# Designing a minibinder against an aromatic and acidic site on TnpB

This site asks a binder to cover leucine and aromatic side chains while accommodating the glutamates on either side of them. Nonpolar surface benefits from being shielded from water, whereas burying a carboxylate without a partner is costly. The target is the IS66 family insertion sequence element accessory protein TnpB from Lentisphaera, possibly one domain of it, and the binder has 74 residues and three helices.

Target sequence: MLEYFKDRKLKLHPEPVNLRKGFNGLTALSNLENLFAGDVYLFINRRRNLLKGLYWDEGGFCIFNKQLERGTFSDMSEAKTELSFREFLLMIHCCKGAYFKIK

Starting binder: HPPYNSEEGKKERIRIMLSLQRKYKKVYDGLSKKKKRKARALKRYWVEKIKGAKTIAEYRAYADELLKQVKALA

The predicted pose of the binder on its target:
């Protein structure tokens, strides 16, 4: 899964974000120093059905994207701006009102 | 140097950090696994110093010092 995030600080932007923003827009909402240090910045839209994660891998900046077909990402971190890896996995995998499709 | 908290200062800090990322990557990619771990520790340390800078000159000096120390690992 997203094992690459396991040992990184995961920072959730506290407010909904218009995720039509590209790399430059998301970096403007991030701290470049923290991104360079290896932190992951997480952004969720107002509808809570689209999540983007901005991070540095060994080769450069990357954007992780997940869009739910149904339901919303869980609100596991009231007033939190930093998530544990376990909290992150719960947020993206234990979604409210979702119907899982058979692969 | 522009004032640290001005719009111009913010843009200059962004330019310095993006330049640092590119130069750091060039050295980092050539390091052994053990030296890569050391480079990451140096990066974490100097990023905290950079975040504490009060002038553009300090910001740049800390970025340059990180590069110097990472290059010394090569």
């Amino acid at each position: 899964m997203l094992e690459y995030f396991k040992d990184r600080k995961l920072k959730l932007h506290p407010e909904p974000v218009n995720l039509r923003k590209g790399f430059n827009g998301l970096t403007a909402l991030s701290n470049l120093e923290n991104l360079f240090a290896g932190d992951v910045y997480l952004f969720i839209n107002r509808r809570r059905n689209l999540l983007k994660g901005l991070y540095w891998d060994e080769g450069g900046f990357c954007i992780f994207n997940k869009q739910l077909e149904r339901g919303t990402f869980s609100d596991m971190s009231e007033a939190k701006t930093e998530l544990s890896f376990r909290e992150f996995l719960l947020m993206i995998h234990c979604c409210k009102g979702a119907y899982f499709k058979i692969k | 140097h522009p004032p640290y908290n001005s719009e111009e200062g913010k843009k200059e800090r962004i330019r310095i950090m993006l330049s640092l990322q590119r130069k750091y990557k060039k050295v980092y990619d050539g390091l052994s696994k053990k030296k890569k771990r050391k480079a990451r520790a140096l990066k974490r340390y100097w990023v905290e110093k950079i975040k504490g800078a009060k002038t553009i000159a300090e910001y740049r000096a800390y970025a340059d010092e990180l590069l110097k120390q990472v290059k010394a690992l090569a």

All structures and outcomes here are computational predictions, and none has been checked by experiment.

At the start, binder helix 1 lies against target L32, E33, F36, W56, G59 and F61. Helix 2 meets target E33, N34, F36 and A37, and helix 3 reaches E33 and F36. Substitutions are always in the binder, and each mutant is made from and compared with the baseline, the best design so far.

## Helix 1 and the aromatic patch

The first mutant combines R to K at position 13, I to T at position 14 and Q to M at position 21. R13 has no steady target contact, I14 rests on target L32, and Q21 lies against target F36, W56 and F61. Computed binding goes up sharply, and all three substitutions enter the baseline. T14 and M21 keep the same partners, and binder K43 gains a salt bridge to target E58. Methionine plausibly suits the aromatic patch better than a polar amide, though its effect is not isolated.

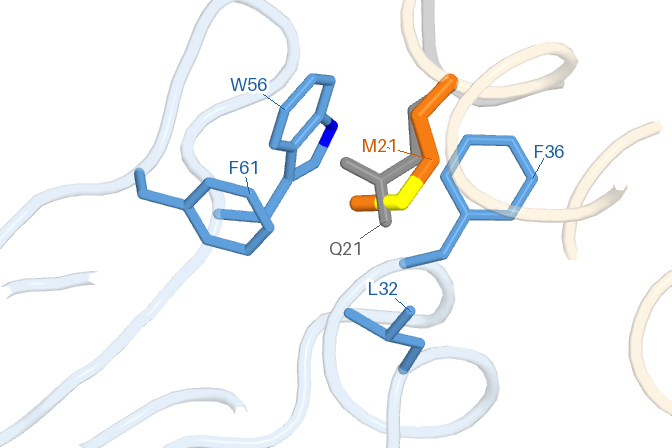
Q to M at position 21, with the old side chain in gray, the new one in orange, and target L32, F36, W56 and F61 in blue. Here and below, any dashes link polar atoms that lie close in one sampled model; some don't hold up in repeat predictions, and the text doesn't count them.

Next come M to F at position 21, Y to M at position 24, K to M at position 43 and L to Y at position 66. All four original residues touch target F36, and K43 also hydrogen-bonds to its backbone. The set is computed to be strongly unfavorable, with no reliable bound pose. Reshaping so much of the surface around F36 may spoil the fit.

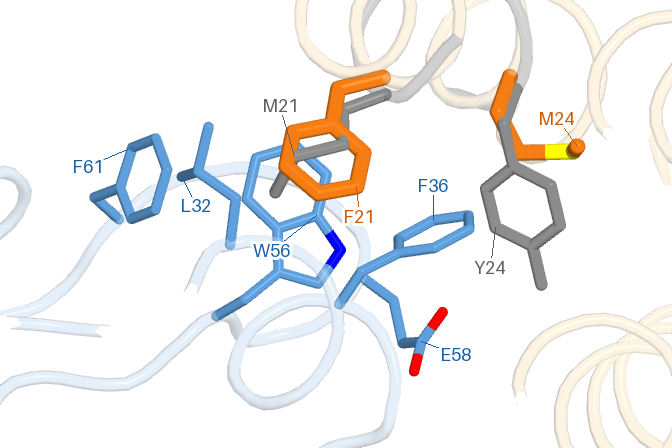
M to F at position 21 and Y to M at position 24, overlaid on the baseline pose with target L32, F36, W56, E58 and F61.

Another mutant carries L to R at position 18, R to M at position 40, R to A at position 44 and L to I at position 66. L18 touches target L32, R40 grazes target E58, R44 has no steady partner, and L66 meets target F36. Computed binding drops steeply, and the binder's placement is uncertain. A charge beside nonpolar L32 is one possible cause.

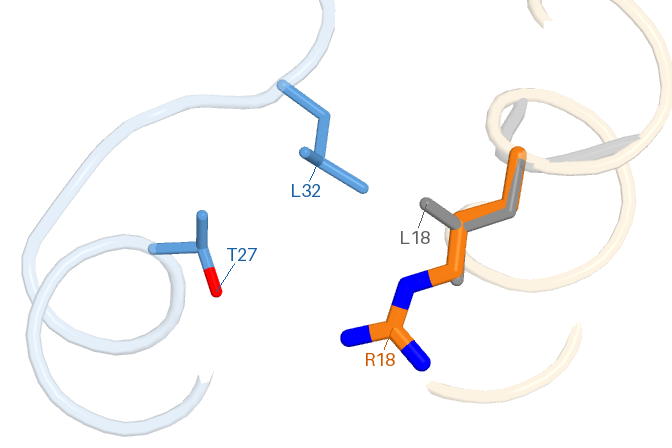
L to R at position 18, overlaid on the baseline pose with target T27 and L32.

M to V at position 21 comes with R to W at position 44 and Y to N at position 59. M21 covers the aromatic patch, R44 is free of the target, and Y59 hydrogen-bonds to target E33. Computed binding goes far down. V21 still reaches the patch, but N59 only brushes E33, and binder M17 and L66 lose target F36. New contacts from binder K25 to target W56 and G59 apparently cannot compensate.

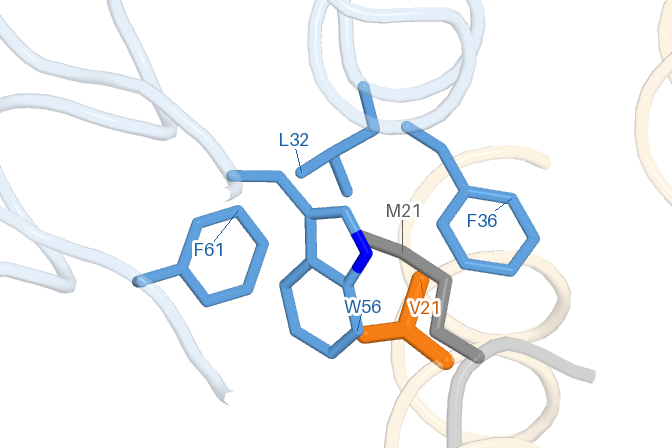
M to V at position 21, beside target L32, F36, W56 and F61.

## Around the target helix, from E33 to A37

V to L at position 47 alters a helix 2 residue that sits against target E33 and F36. This substitution is computed to be unfavorable. L47 touches F36 and A37 instead, and nearby contacts rearrange: binder L18 moves from target L32 to F36, L20 loses F36, and I50 replaces M17 against E33. The longer side chain seems to shift how the helices seat.

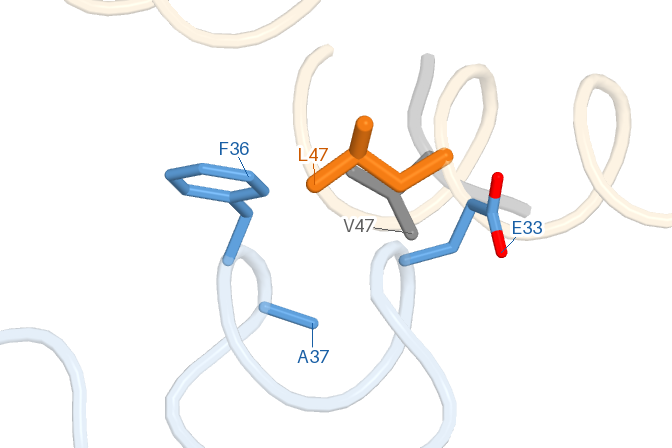
V to L at position 47, beside target E33, F36 and A37.

K to S at position 43 replaces the lysine that contacts target F36 and A37, bonds to the F36 backbone and pairs with target E58. Computed binding goes down. S43 barely reaches F36, which suggests that lysine's length and positive charge are useful for linking the target helix to the acidic loop.

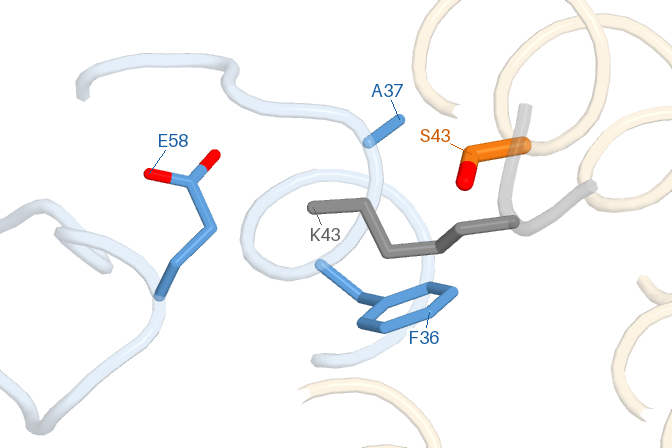
K to S at position 43, with target F36, A37 and E58.

The next mutant has L to V at position 18, R to G at position 40 and Y to E at position 59. The original residues respectively touch target L32, skim E58 and hydrogen-bond to E33. The combination is computed to be highly unfavorable and yields no dependable pose. Binder E59 could repel target E33, and glycine could loosen helix 2.

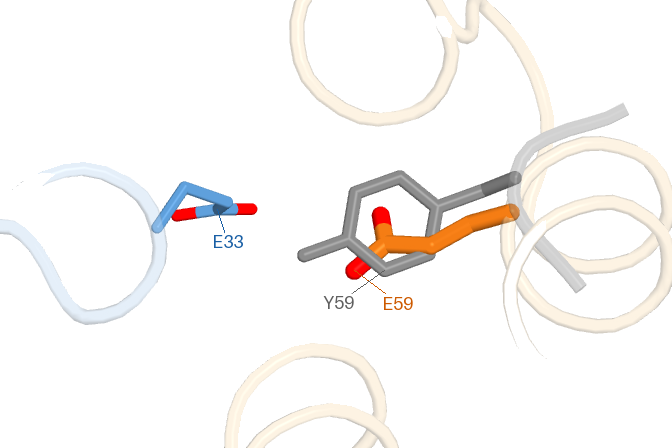
Y to E at position 59, near target E33.

Helix 2 takes K to V at position 43, R to L at position 44, V to W at position 47 and K to H at position 51. K43 and V47 both meet target F36, R44 has no steady contact, and K51 touches target E33 and hydrogen-bonds to N34. Computed binding falls sharply, leaving no trustworthy complex. Removing both lysines and adding bulk at position 47 may each contribute.

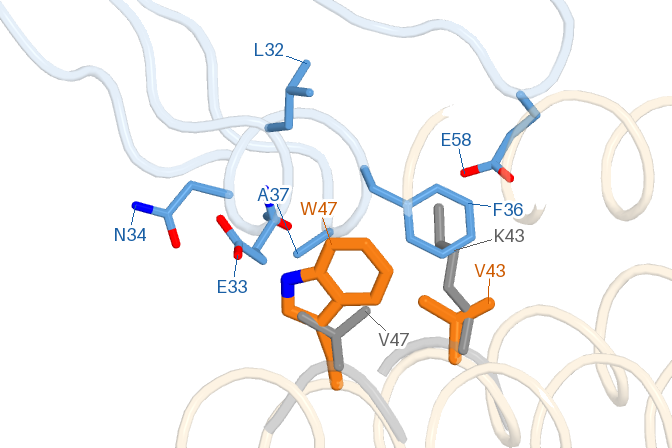
V to W at position 47 and K to V at position 43, overlaid on the baseline pose with target L32, E33, N34, F36, A37 and E58.

K to N at position 25, K to Y at position 43 and L to I at position 66 span all three helices. K25 lies against target G59, while K43 and L66 contact target F36. This mutant is computed to be very unfavorable, and its pose is unresolved. Tyrosine cannot supply lysine's salt bridge, a likely part of the loss.

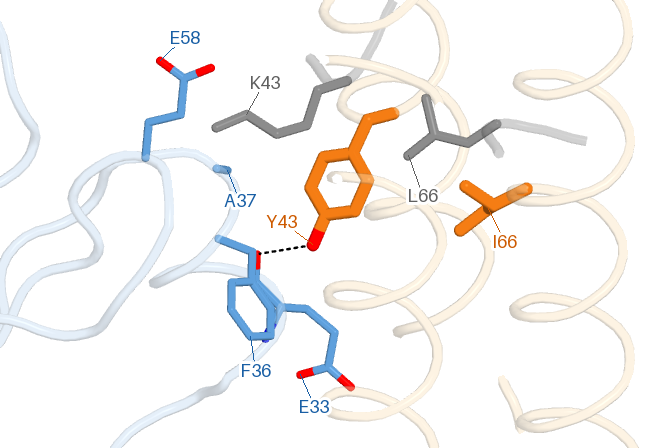
K to Y at position 43 and L to I at position 66, with target E33, F36, A37 and E58.

## The aromatic patch and the E58–G59 loop

M to V at position 21 now appears alone, at the residue covering target F36, W56 and F61. Computed binding goes down. Valine retains those partners and binder K25 picks up W56, but binder L66 loses F36. A short, branched side chain probably fills this space less well than flexible methionine. The larger drop in the earlier valine mutant suggests that its other substitutions added a cost.

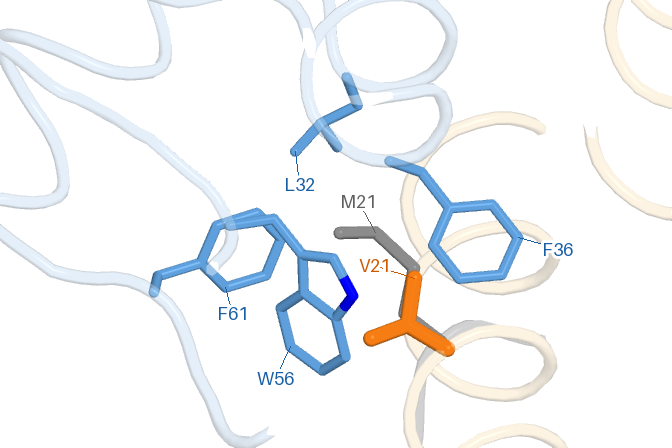
M to V at position 21, facing target L32, F36, W56 and F61.

Y to R at position 28, R to Y at position 40 and Y to K at position 59 involve both acidic flanks. Y28 rests on target E58, R40 grazes it, and Y59 bonds to target E33. Computed binding is about unchanged, and the baseline stays. R28 forms a salt bridge and a backbone hydrogen bond with E58, Y40 lies against E58, and K59 pairs with E33. The new ion pairs may only repay the cost of shedding water and losing the original tyrosine contacts.

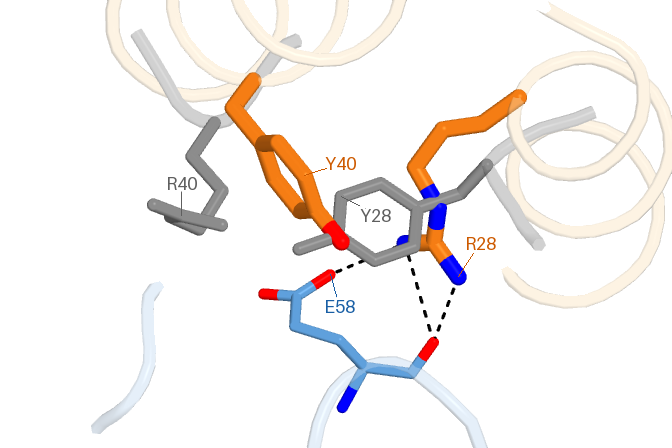
Y to R at position 28 and R to Y at position 40, around target E58.

A more peripheral mutant has P to L at position 3, D to N at position 29, K to A at position 34 and A to G at position 57. Of these binder residues, only D29 reaches the target, faintly, at E58. The set is computed to be favorable, and all four substitutions are carried forward. N29 lightly touches target E58 and G59, and binder K25 gains target W56. Removing a negative charge near E58 may help, but the contacts do not settle the cause.

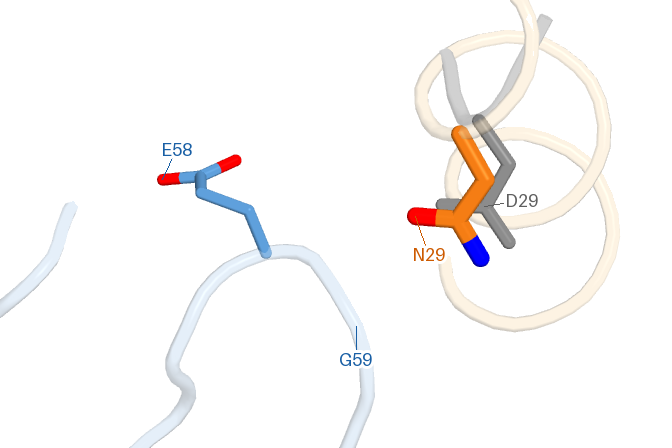
D to N at position 29, near target E58 and G59.

L to M at position 18 changes a residue now touching target L32 and F61. Computed binding holds roughly level, so leucine stays. Methionine keeps both contacts, suggesting that either nonpolar side chain can serve here.

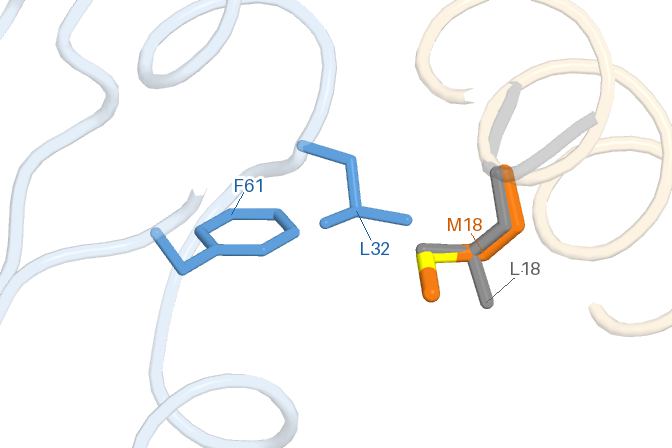
L to M at position 18, with target L32 and F61.

M to V at position 21, K to Y at position 43 and V to L at position 47 all replace neighbors of target F36. Computed binding goes down steeply, and no convincing pose emerges. V21 and L47 were each computed to be unfavorable alone, and losing the lysine probably compounds their effects.

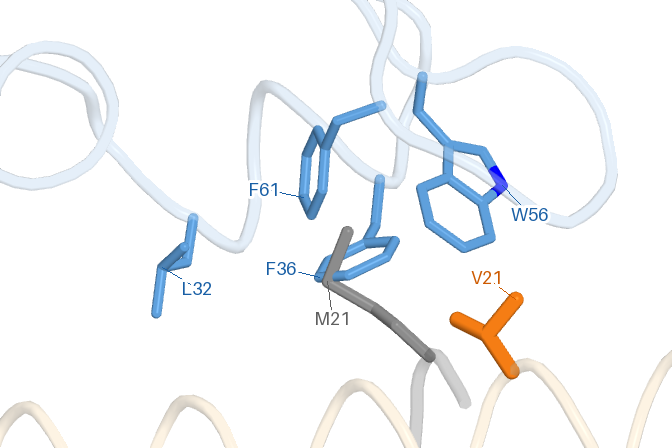
M to V at position 21, next to target L32, F36, W56 and F61.

K to G at position 25 removes a side chain lying against target W56 and G59. Computed binding goes up, and G25 joins the baseline. Glycine itself makes only faint contact, but binder Y24 now reaches target E58, and binder N29 settles against target G59 and hydrogen-bonds to its backbone. Although glycine usually destabilizes helices, the space it frees probably lets helix 1 approach the loop.

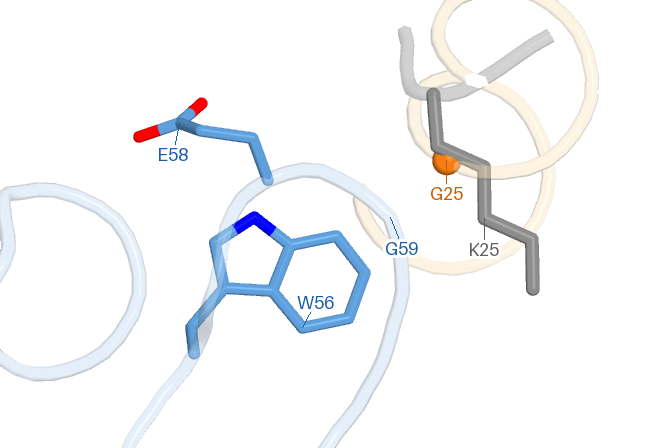
K to G at position 25, beside target W56, E58 and G59.

## Between target F36 and E58

One mutant combines L to Q at position 20, M to L at position 21, Y to R at position 24 and Y to F at position 28. L20, M21 and Y24 contact target F36, M21 now also reaches target L32 and L35, and both tyrosines touch target E58, Y24 with a hydrogen bond. The result is computed to be strongly unfavorable, with no reliable placement. Polar residues at positions 20 and 24 may be poor cover for the F36 ring.

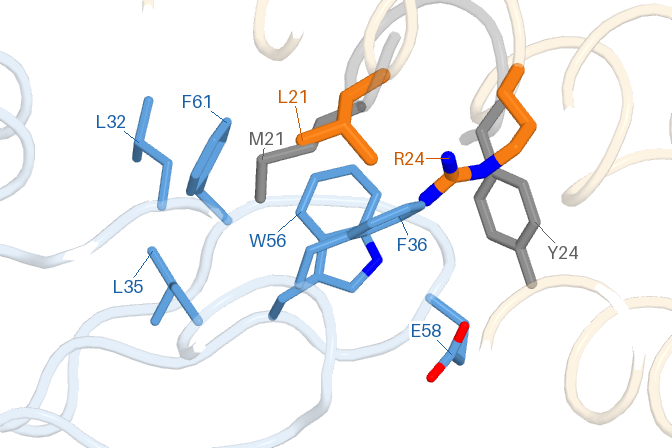
M to L at position 21 and Y to R at position 24, overlaid on the baseline pose with target L32, L35, F36, W56, E58 and F61.

M to F at position 17 is joined by Y to F at position 24 and N to D at position 29. M17 touches target L32, E33 and F36, while Y24 and N29 hydrogen-bond to target E58 and G59, respectively. Computed binding goes down. Both phenylalanines keep their predecessors' neighbors, but F24 lacks the hydroxyl that bonded to E58, and D29 has no steady contact. A looser hold on the loop is the likely reason.

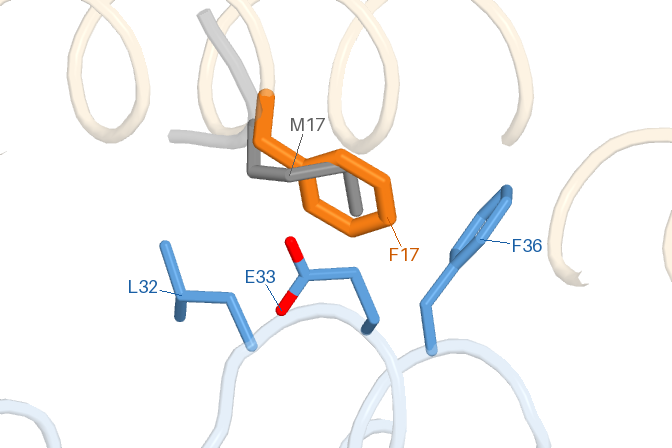
M to F at position 17, against target L32, E33 and F36.

Another mutant has M to Y at position 21, Y to L at position 28 and R to Y at position 40. M21 fills the aromatic patch, and Y28 and R40 lean on target E58. Computed binding falls a long way. Y21 adds hydrogen bonds to the backbone of target L32 and F36, yet binder Y24 and N29 lose theirs to the loop. The larger ring may push helix 1 out of position, though its effect is not isolated.

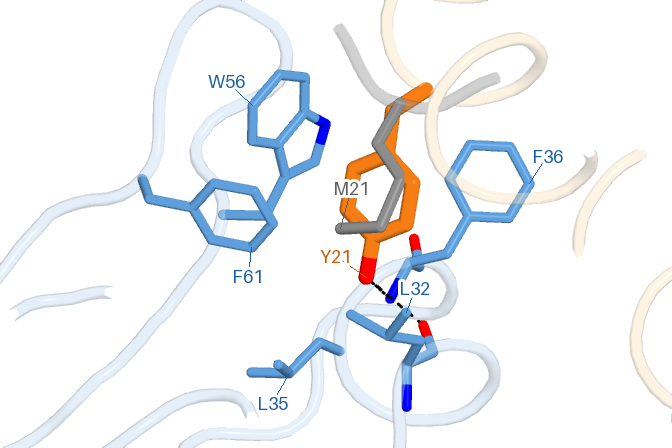
M to Y at position 21, among target L32, L35, F36, W56 and F61.

Y to R at position 28 and R to Y at position 40 return alongside K to W at position 43 and V to Y at position 47. Y28, R40 and K43 contact target E58, and K43 and V47 contact target F36. The mutant is computed to be highly unfavorable, and its bound arrangement is uncertain. The first two substitutions were tolerated in an earlier combination, so suspicion falls on the large rings at positions 43 and 47.

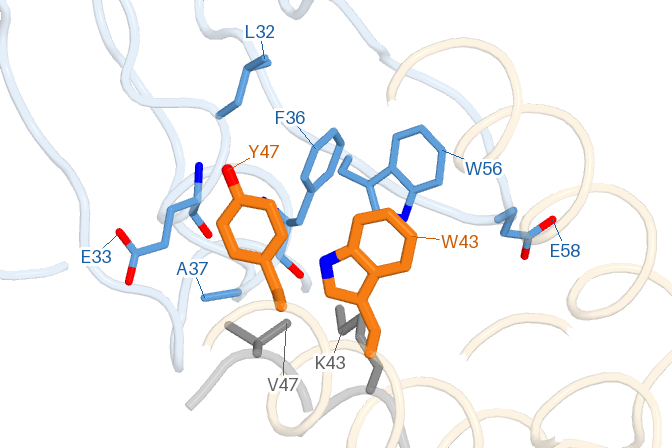
K to W at position 43 and V to Y at position 47, with target L32, E33, F36, A37, W56 and E58.

## The interface as a whole

The best design is the baseline reached with K to G at position 25, and its computed binding is far above that of the start. It also carries the substituted residues L3, K13, T14, M21, N29, A34 and G57, and its interface is predicted with confidence.

Final binder: HPLYNSEEGKKEKTRIMLSLMRKYGKVYNGLSKAKKRKARALKRYWVEKIKGAKTIGEYRAYADELLKQVKALA

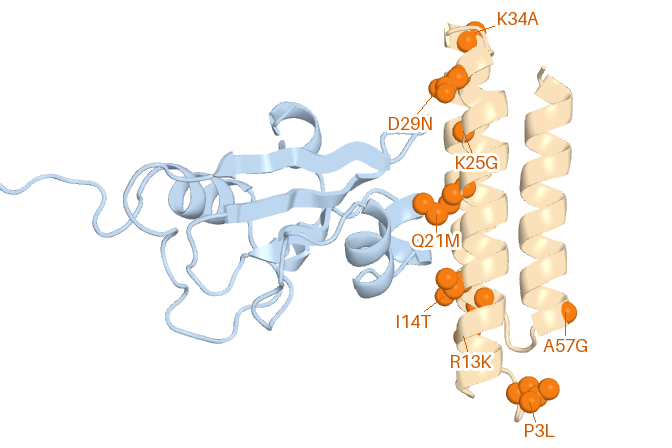
The final complex, with the target in pale blue, the binder in pale orange and the side chains that differ from the start as orange spheres.

The predictions favor a close-fitting, mostly nonpolar enclosure for target F36, built from binder M17, L20, M21, Y24, V47 and L66. Methionine is the preferred residue among those tried at position 21, where it spans target L32, L35, F36, W56 and F61. Position 47 favors valine over leucine, while position 18 accepts leucine or methionine.

Around that core, the predictions favor polar partners with the reach to meet the target. Binder K43 links the target F36 backbone to E58, binder Y24 hydrogen-bonds to E58, and glycine at position 25 appears to let neutral N29 bond to the target G59 backbone. On the other flank, binder K51 and Y59 hydrogen-bond to target N34 and E33.

The predictions disfavor shortening position 21 to valine or position 43 to serine. With less certainty, because the evidence comes from combined substitutions, they also argue against aromatic rings at positions 21, 43 and 47 and acidic residues at positions 29 and 59, which face the target's glutamates.